Client: How does a nanobody grip a surface where aromatic rings sit among polar side chains and exposed backbone, so that covering the greasy parts also takes water away from the polar ones? My target is the 14 kDa phosphohistidine phosphatase.

Target sequence: MADALSKVPDVDIDPEGVSKYIQVNLKVKGGNDHKVIVRGTKTAEYHNHIFQKVNPAMEALGLECNCLGGGKIDHNNTEKKLRVFGESTAYGKADHAVTVEKLKCVFKDYEITME

Starting nanobody: QVQLVESGGGLVQAGGSLRLSCAASGRTSSLLAMGWFRQAPGKEREIVGAIYLKTGKTYYADSVRGRVTISRDYAQNTVYLQMNSLKPEDTAVYYCAASKDGFNEDGPSEDDFDYWGQGTQVTVSS

A model of the two together, with the target as the first chain:
Amino acid sequence: MADALSKVPDVDIDPEGVSKYIQVNLKVKGGNDHKVIVRGTKTAEYHNHIFQKVNPAMEALGLECNCLGGGKIDHNNTEKKLRVFGESTAYGKADHAVTVEKLKCVFKDYEITME
Amino acid sequence: QVQLVESGGGLVQAGGSLRLSCAASGRTSSLLAMGWFRQAPGKEREIVGAIYLKTGKTYYADSVRGRVTISRDYAQNTVYLQMNSLKPEDTAVYYCAASKDGFNEDGPSEDDFDYWGQGTQVTVSS
């Protein structure tokens, strides 16, 4: 079960564009191990559509999902910039500072800001 | 597993008001949204309205817009449907529903909802 958490990437966002994103807490079923992940895509019409795809995949790994909030990510791959902002109608505003720190671990040469 | 219990149904005269309640119990921490559907005799079940529990954002069907209000007590996992200016065509069984994943904000459908109550009868006399 702890192995399942390590196999799930912390960040999975589209390579460019303005995307809706959600911040999700993953918890091992029956345990105390957990982590926060970031998932975003520009093709989602609503934030809950992202969760509808993430949740079954995590359940199959024995992980429980709790969506902590959402927003948007503007990914400018050309200028190496990420901007984290906004909120989800369904889930409320994510703690964007947590998302920024997760993004910094993956996008090391980027200017990453939040609003 | 979640159980939903509706209350507050009954007989009311046209032009009157009625408030329905739906209490959720069980594993309610996973619920994102709750809503109300209704089914009149001989008709398909239809959306009345829905609410996201965390944010309070609502949807209302056109047929009831301006006459109903959905509110929530998030701490008690209860939602309410306040119906005003009731018409005989509002006569139906009203069902509470709950969703783990949320609903399509352009138009919630039955497929968006995972749990359903038994229903409560609302009868509006002319």

Consultant: We can judge that mutation by mutation, comparing each step with the current lead, the best design up to that point. All structures and outcomes here come from computation, with nothing measured by experiment. Numbering runs sequentially along each chain and follows no antibody scheme.

Client: Tighter or looser binding after Phe103→Lys and Asp106→Val, both in the binder's CDR3 loop?

Consultant: Looser, by prediction. The pair trades an aromatic ring for a positive charge and an acid for a small hydrophobic group. Neither the start nor this variant can be placed reliably on the target, so contacts cannot explain the decline. The start remains the current lead.

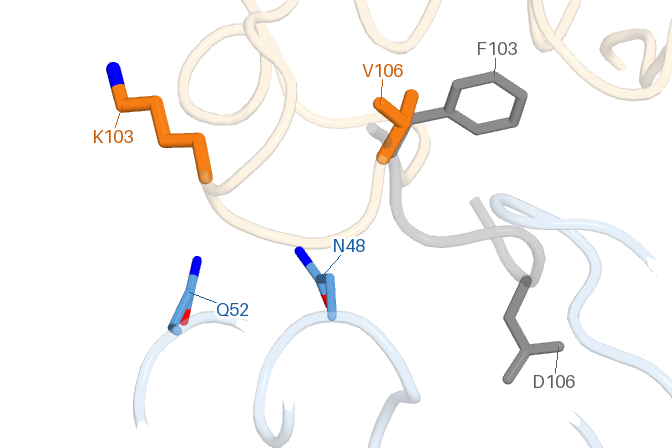
Phe103→Lys and Asp106→Val, with the old binder laid onto the new pose, old side chains in gray, new ones in orange, and target Asn48 and Gln52 in blue. Throughout, dashed lines are the polar contacts of just the one model drawn; the text follows the consensus of the predictions, so the two can differ.

Client: Give me a call on Asp101→Thr in CDR3: keep, cut, or indifferent?

Consultant: Keep; predicted binding improves. The binder now takes up a defined position, with Thr101 against the target's helical Phe51, Gln52 and Asn55 and its backbone hydrogen-bonded to target Tyr91. A carboxylate is costly to bury beside an aromatic ring, which probably explains why neutral threonine does better. This becomes the current lead.

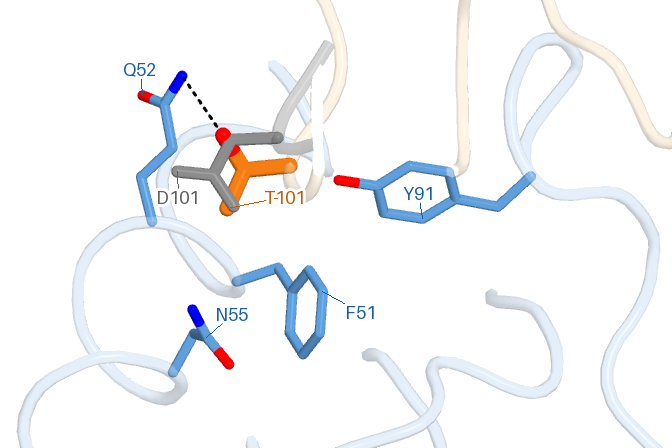
Asp101→Thr, shown with target Phe51, Gln52, Asn55 and Tyr91.

Client: Is Asp112→Glu, further along CDR3, bad news for binding?

Consultant: No, the prediction is good news. Asp112 only grazes target Gln52, whereas Glu112 forms a hydrogen bond with it. The charge is the same, so the extra methylene likely supplies the reach needed to meet the amide. Glu112 is carried forward.

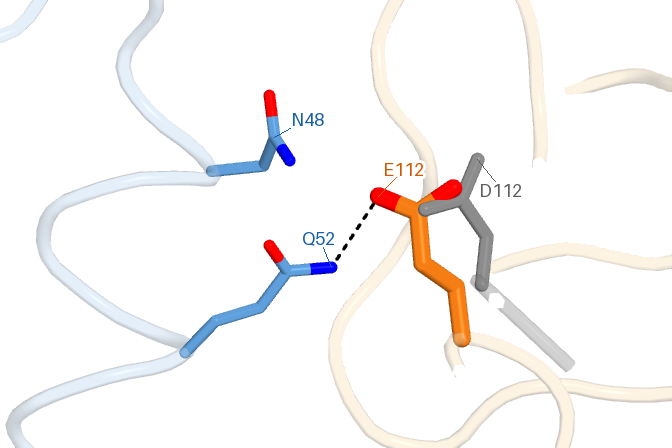
Asp112→Glu, shown with target Asn48 and Gln52.

Client: If Thr101→Asp and Glu105→Arg were adopted in CDR3, would they be worth keeping?

Consultant: No, modelled binding declines sharply. In the current lead, Thr101 rests on the target helix and Glu105 lies against target Tyr46; the variant has no dependable placement. Restoring the acid at 101 is a natural suspect, given the earlier gain from removing it, but the charge reversal at 105 may also contribute. Both are dropped.

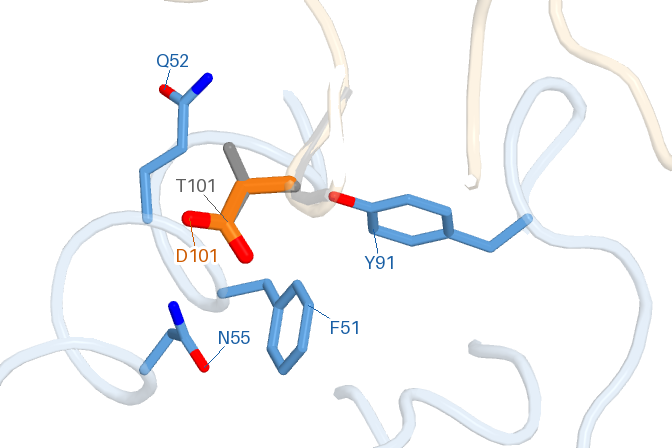
Thr101→Asp, with the variant laid onto the earlier design's pose beside target Phe51, Gln52, Asn55 and Tyr91.

Client: What happens to binding if we go with Phe103→Thr and Glu105→Val in the same loop?

Consultant: It is predicted to get much weaker. Beforehand, Phe103 just brushes target Asn48 and Gln52 while Glu105 meets target Tyr46; afterwards, no clear binding arrangement emerges. Both replacements are beta-branched and might reshape the loop, but their effects cannot be separated. The current lead stands.

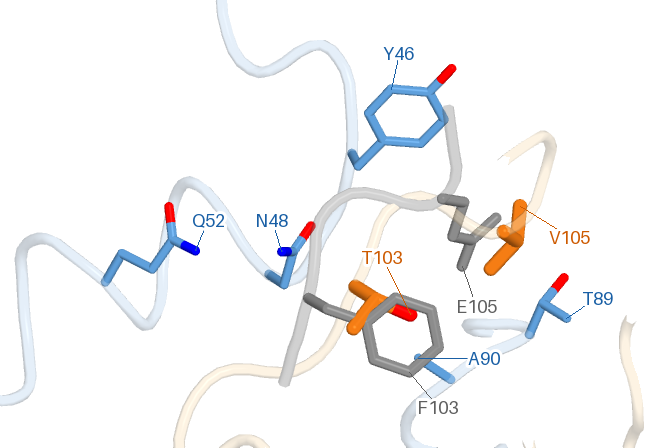
Glu105→Val and Phe103→Thr, shown with target Tyr46, Asn48, Gln52, Thr89 and Ala90.

Client: Tighter or looser after Tyr52→Ile in the binder's CDR2?

Consultant: Looser, in the model. Tyr52 lies against Ala90 and Tyr91 in a target loop, whereas Ile52 meets target Thr89 and Ala90, and the binder sits differently. A short, branched side chain seems a poor substitute for the broad ring here. We keep tyrosine.

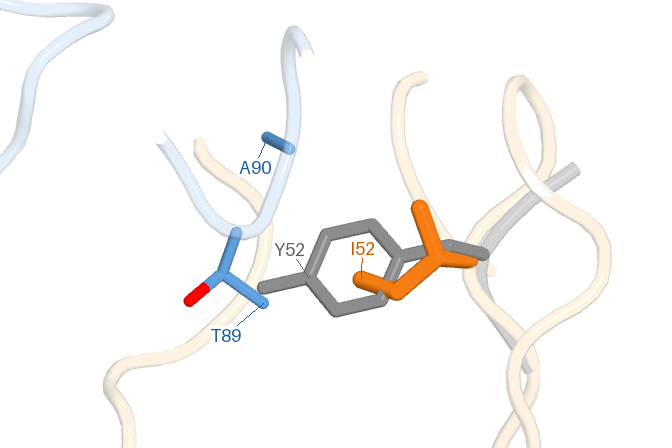
Tyr52→Ile, with the old binder laid onto the new pose beside target Thr89 and Ala90.

Client: Your call on Leu32→Tyr in CDR1 with Asp106→Met in CDR3: keep, cut, or indifferent?

Consultant: Keep; computed binding improves. Leu32 touches target Phe51 and Tyr91. Tyr32 retains both and reaches target Cys67, hydrogen-bonding to its backbone. Met106 stays against target Tyr46, giving up aspartate's hydrogen bond there but removing a negative charge near target Glu45.

Elsewhere, binder Lys54 gains contact with target Tyr91, and binder Glu105 a hydrogen bond to target Thr89. Binder Tyr52 leaves target Tyr91, and binder Thr55 leaves target Ala90. Better packing or reduced repulsion could each account for the gain, and both mutations enter the current lead.

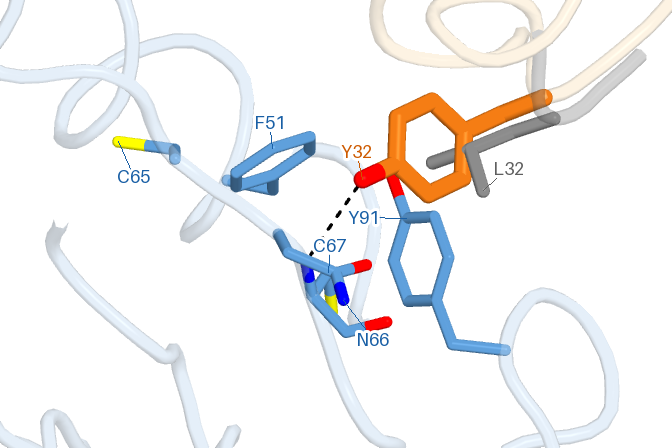
Leu32→Tyr, shown with target Phe51, Cys65, Asn66, Cys67 and Tyr91.

Client: Are Thr101→Ile and Met106→Asp together bad news for binding?

Consultant: No, they are predicted to be good news. Ile101 keeps threonine's contacts with target Phe51, Gln52 and Asn55, plus the backbone hydrogen bond to Tyr91. Asp106 recovers its hydrogen bond to target Tyr46, along with its awkward closeness to Glu45, while binder Gly102 loses a backbone hydrogen bond to target Gln52. Greasier isoleucine plausibly suits the Phe51 ring, although this step does not isolate it. Both are carried forward.

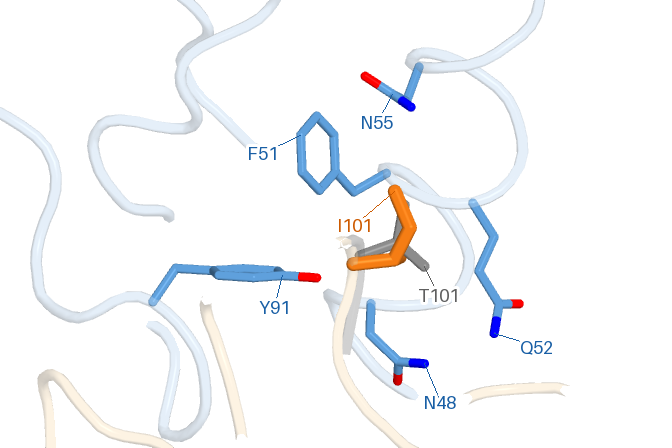
Thr101→Ile, shown with target Asn48, Phe51, Gln52, Asn55 and Tyr91.

Client: Would Tyr32→Glu in CDR1 be worth keeping?

Consultant: No, expected binding falls steeply. In the current lead, Tyr32 nestles against target Phe51, Cys67 and Tyr91 and hydrogen-bonds to Asn66 and the Cys67 backbone. Glu32 retains only the Tyr91 contact. Binder Tyr52 and Thr55 regain their earlier contacts with the target loop, while Glu105 loses its bond to target Thr89. This aromatic patch apparently prefers a ring with a polar tip to a charged chain. Tyr32 stays.

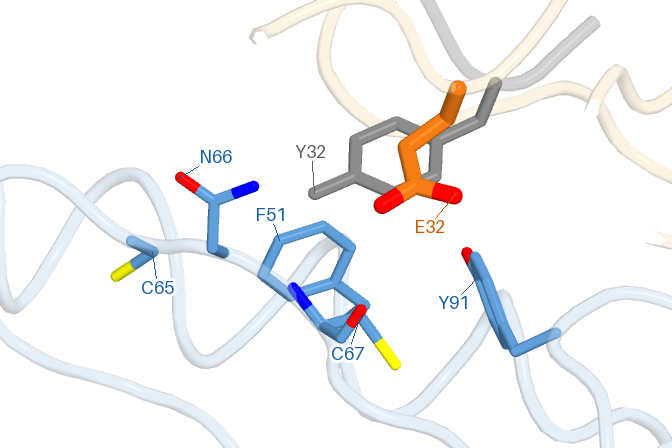
Tyr32→Glu, shown with target Phe51, Cys65, Asn66, Cys67 and Tyr91.

Client: What happens if we go with Gly102→Leu in CDR3?

Consultant: Predicted binding gets far weaker. Gly102 only skims target Asn48 and Tyr91, yet with leucine the binder has no convincing position. There may be no room for a side chain, or the loop may need backbone angles that glycine adopts most easily. We retain glycine.

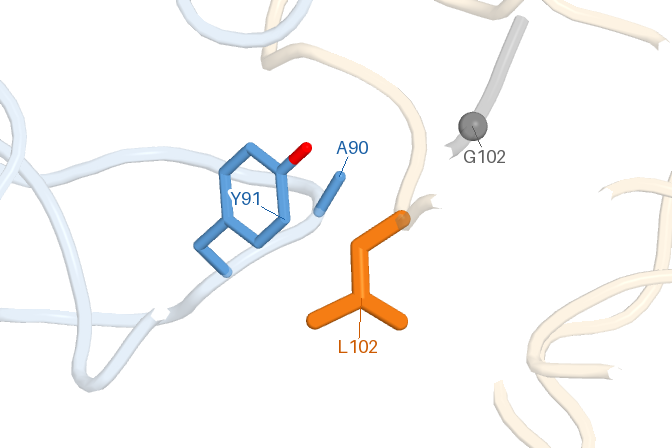
Gly102→Leu, shown with target Ala90 and Tyr91.

Client: Tighter or looser after Tyr52→Asn in CDR2 and Glu112→Thr in CDR3?

Consultant: Much looser, as computed. The current lead sets Tyr52 against target Ala90 and bonds Glu112 to target Gln52; the variant's placement is uncertain. Both replacements are shorter and could fail to reach those partners, but neither can be blamed alone. Neither is kept.

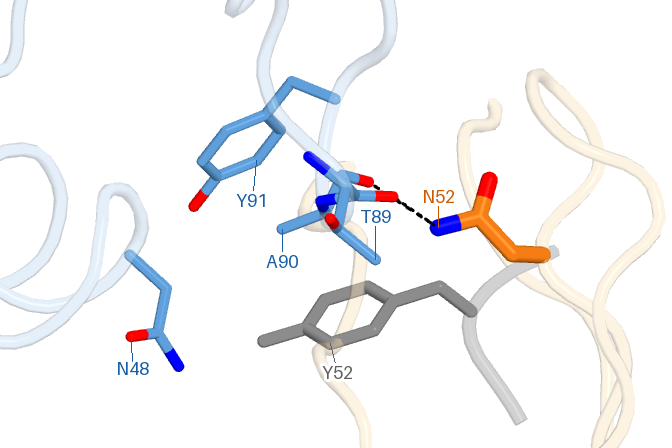
Tyr52→Asn, shown with target Asn48, Thr89, Ala90 and Tyr91.

Client: Keep, cut, or indifferent on the binder's Tyr32→Leu with Ile101→Phe?

Consultant: Cut; modelled binding worsens greatly. Tyr32 and Ile101 both engage target Phe51 and Tyr91, and changing them leaves no trustworthy complex. Leucine lacks tyrosine's hydroxyl, and phenylalanine may be too bulky against the helix. Earlier designs do dock with Leu32, which casts suspicion on Phe101 or the combination without settling it.

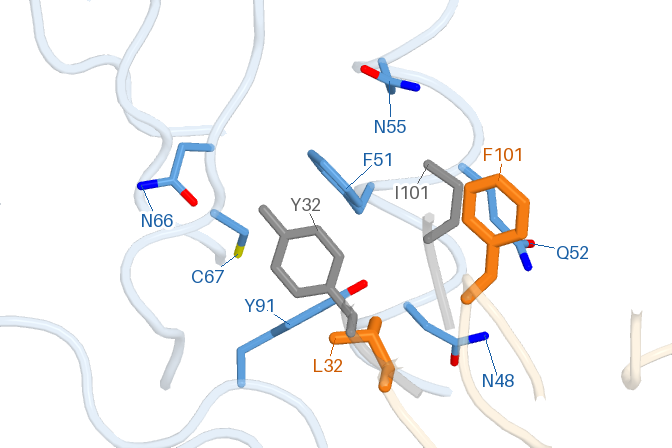
Ile101→Phe and Tyr32→Leu, shown with target residues including Phe51, Gln52, Asn55, Cys67 and Tyr91.

Client: Is Tyr52→His in CDR2 bad news on its own?

Consultant: Yes, very bad news for predicted binding. Tyr52 leans on target Ala90, while the histidine variant finds no reliable fit. A smaller, more polar ring may support this part of the interface less well, though that modest contact hardly explains so large a loss. The current lead is unchanged.

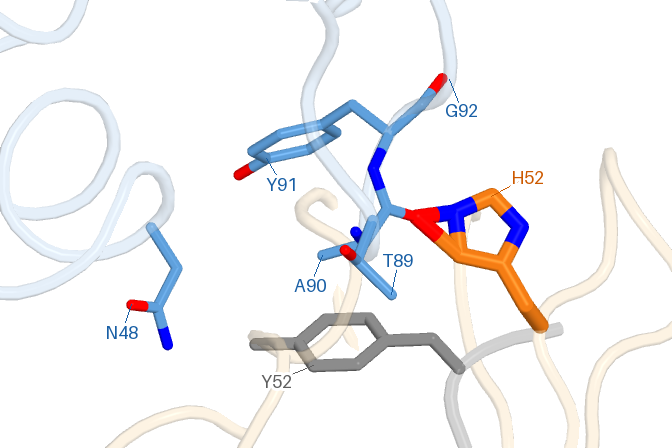
Tyr52→His, shown with target Asn48, Thr89, Ala90, Tyr91 and Gly92.

Client: If Thr55→Tyr in CDR2 and Lys100→Pro in CDR3 were adopted, would they be worth keeping?

Consultant: No, computed binding drops heavily. Thr55 sits against target Thr89 and hydrogen-bonds to its backbone, while Lys100 makes only glancing contact with target Phe51. The variant cannot be positioned with confidence. Tyrosine might crowd the target loop, or proline might distort the binder's backbone next to Ile101. Both are discarded.

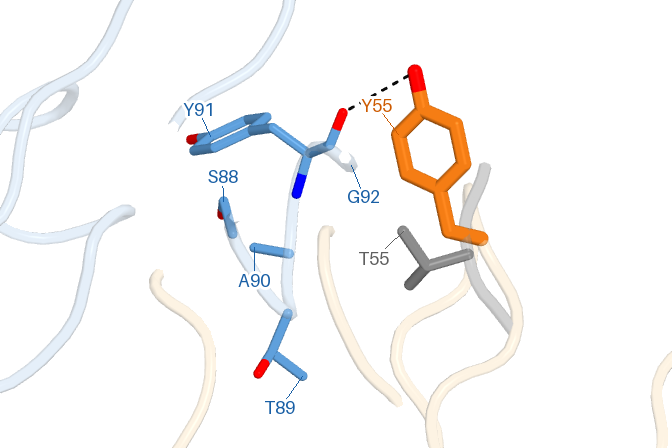
Thr55→Tyr, shown with the target loop from Ser88 to Gly92.

Client: What happens to binding with Tyr52→Trp and Thr55→Asn, both in CDR2?

Consultant: It is expected to get much weaker. Tyr52 and Thr55 meet target Ala90 and Thr89 respectively, and their replacements yield no settled arrangement. Tryptophan's bulk or asparagine's different geometry could spoil the fit; this step cannot tell which. We keep the current lead.

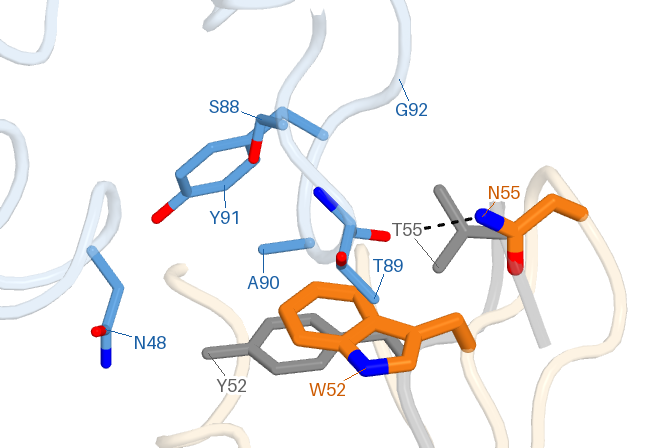
Thr55→Asn and Tyr52→Trp, shown with target Asn48 and the loop from Ser88 to Gly92.

Client: Which design comes out best overall?

Consultant: The one carrying Leu32→Tyr, Asp101→Ile and Asp112→Glu, with position 106 back at its original aspartate. It is predicted to bind far better than the start, with a confidently modelled interface, though whether it really binds is unknown.

Final sequence: QVQLVESGGGLVQAGGSLRLSCAASGRTSSLYAMGWFRQAPGKEREIVGAIYLKTGKTYYADSVRGRVTISRDYAQNTVYLQMNSLKPEDTAVYYCAASKIGFNEDGPSEDEFDYWGQGTQVTVSS

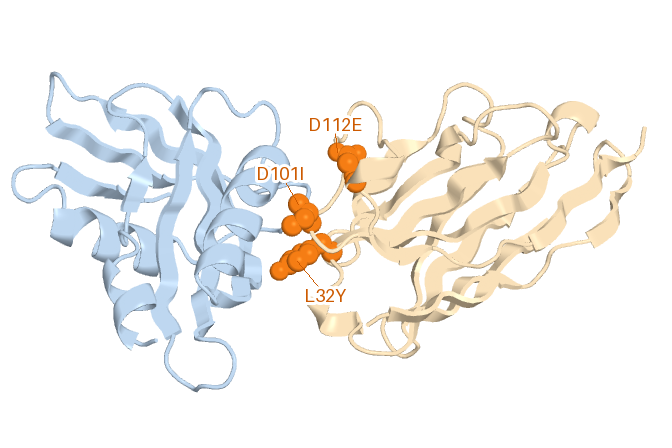
The whole final complex, with the target pale blue, the binder pale orange, and side chains that differ from the start as orange spheres.

Client: So what does this target want from a binder?

Consultant: The predictions favor uncharged side chains around target Phe51 and Tyr91. At binder position 32 that means tyrosine, which covers the rings and hydrogen-bonds to the neighboring strand. At 101 it means a beta-branched residue, isoleucine in the best design, lying along the helix. Glutamate at 112 has the length to reach target Gln52.

In CDR2, they favor keeping Tyr52 against target Ala90, with Thr55 and Lys57 at target Thr89 and Lys54 bonding to the backbone of target Leu68 and Tyr91. Binder Asn104, Glu105 and Asp106 gather around target Tyr46, with Glu105 also bonding to target Thr89, although no step isolates their individual value.

The clearest things to avoid in the binder are an acid at 32 or 101, a bulky replacement for Gly102, and isoleucine or histidine in place of Tyr52. Phenylalanine at 101 and the replacements tried at 55, 100, 103 and 105 also deserve caution, but their predicted losses come only from paired mutations.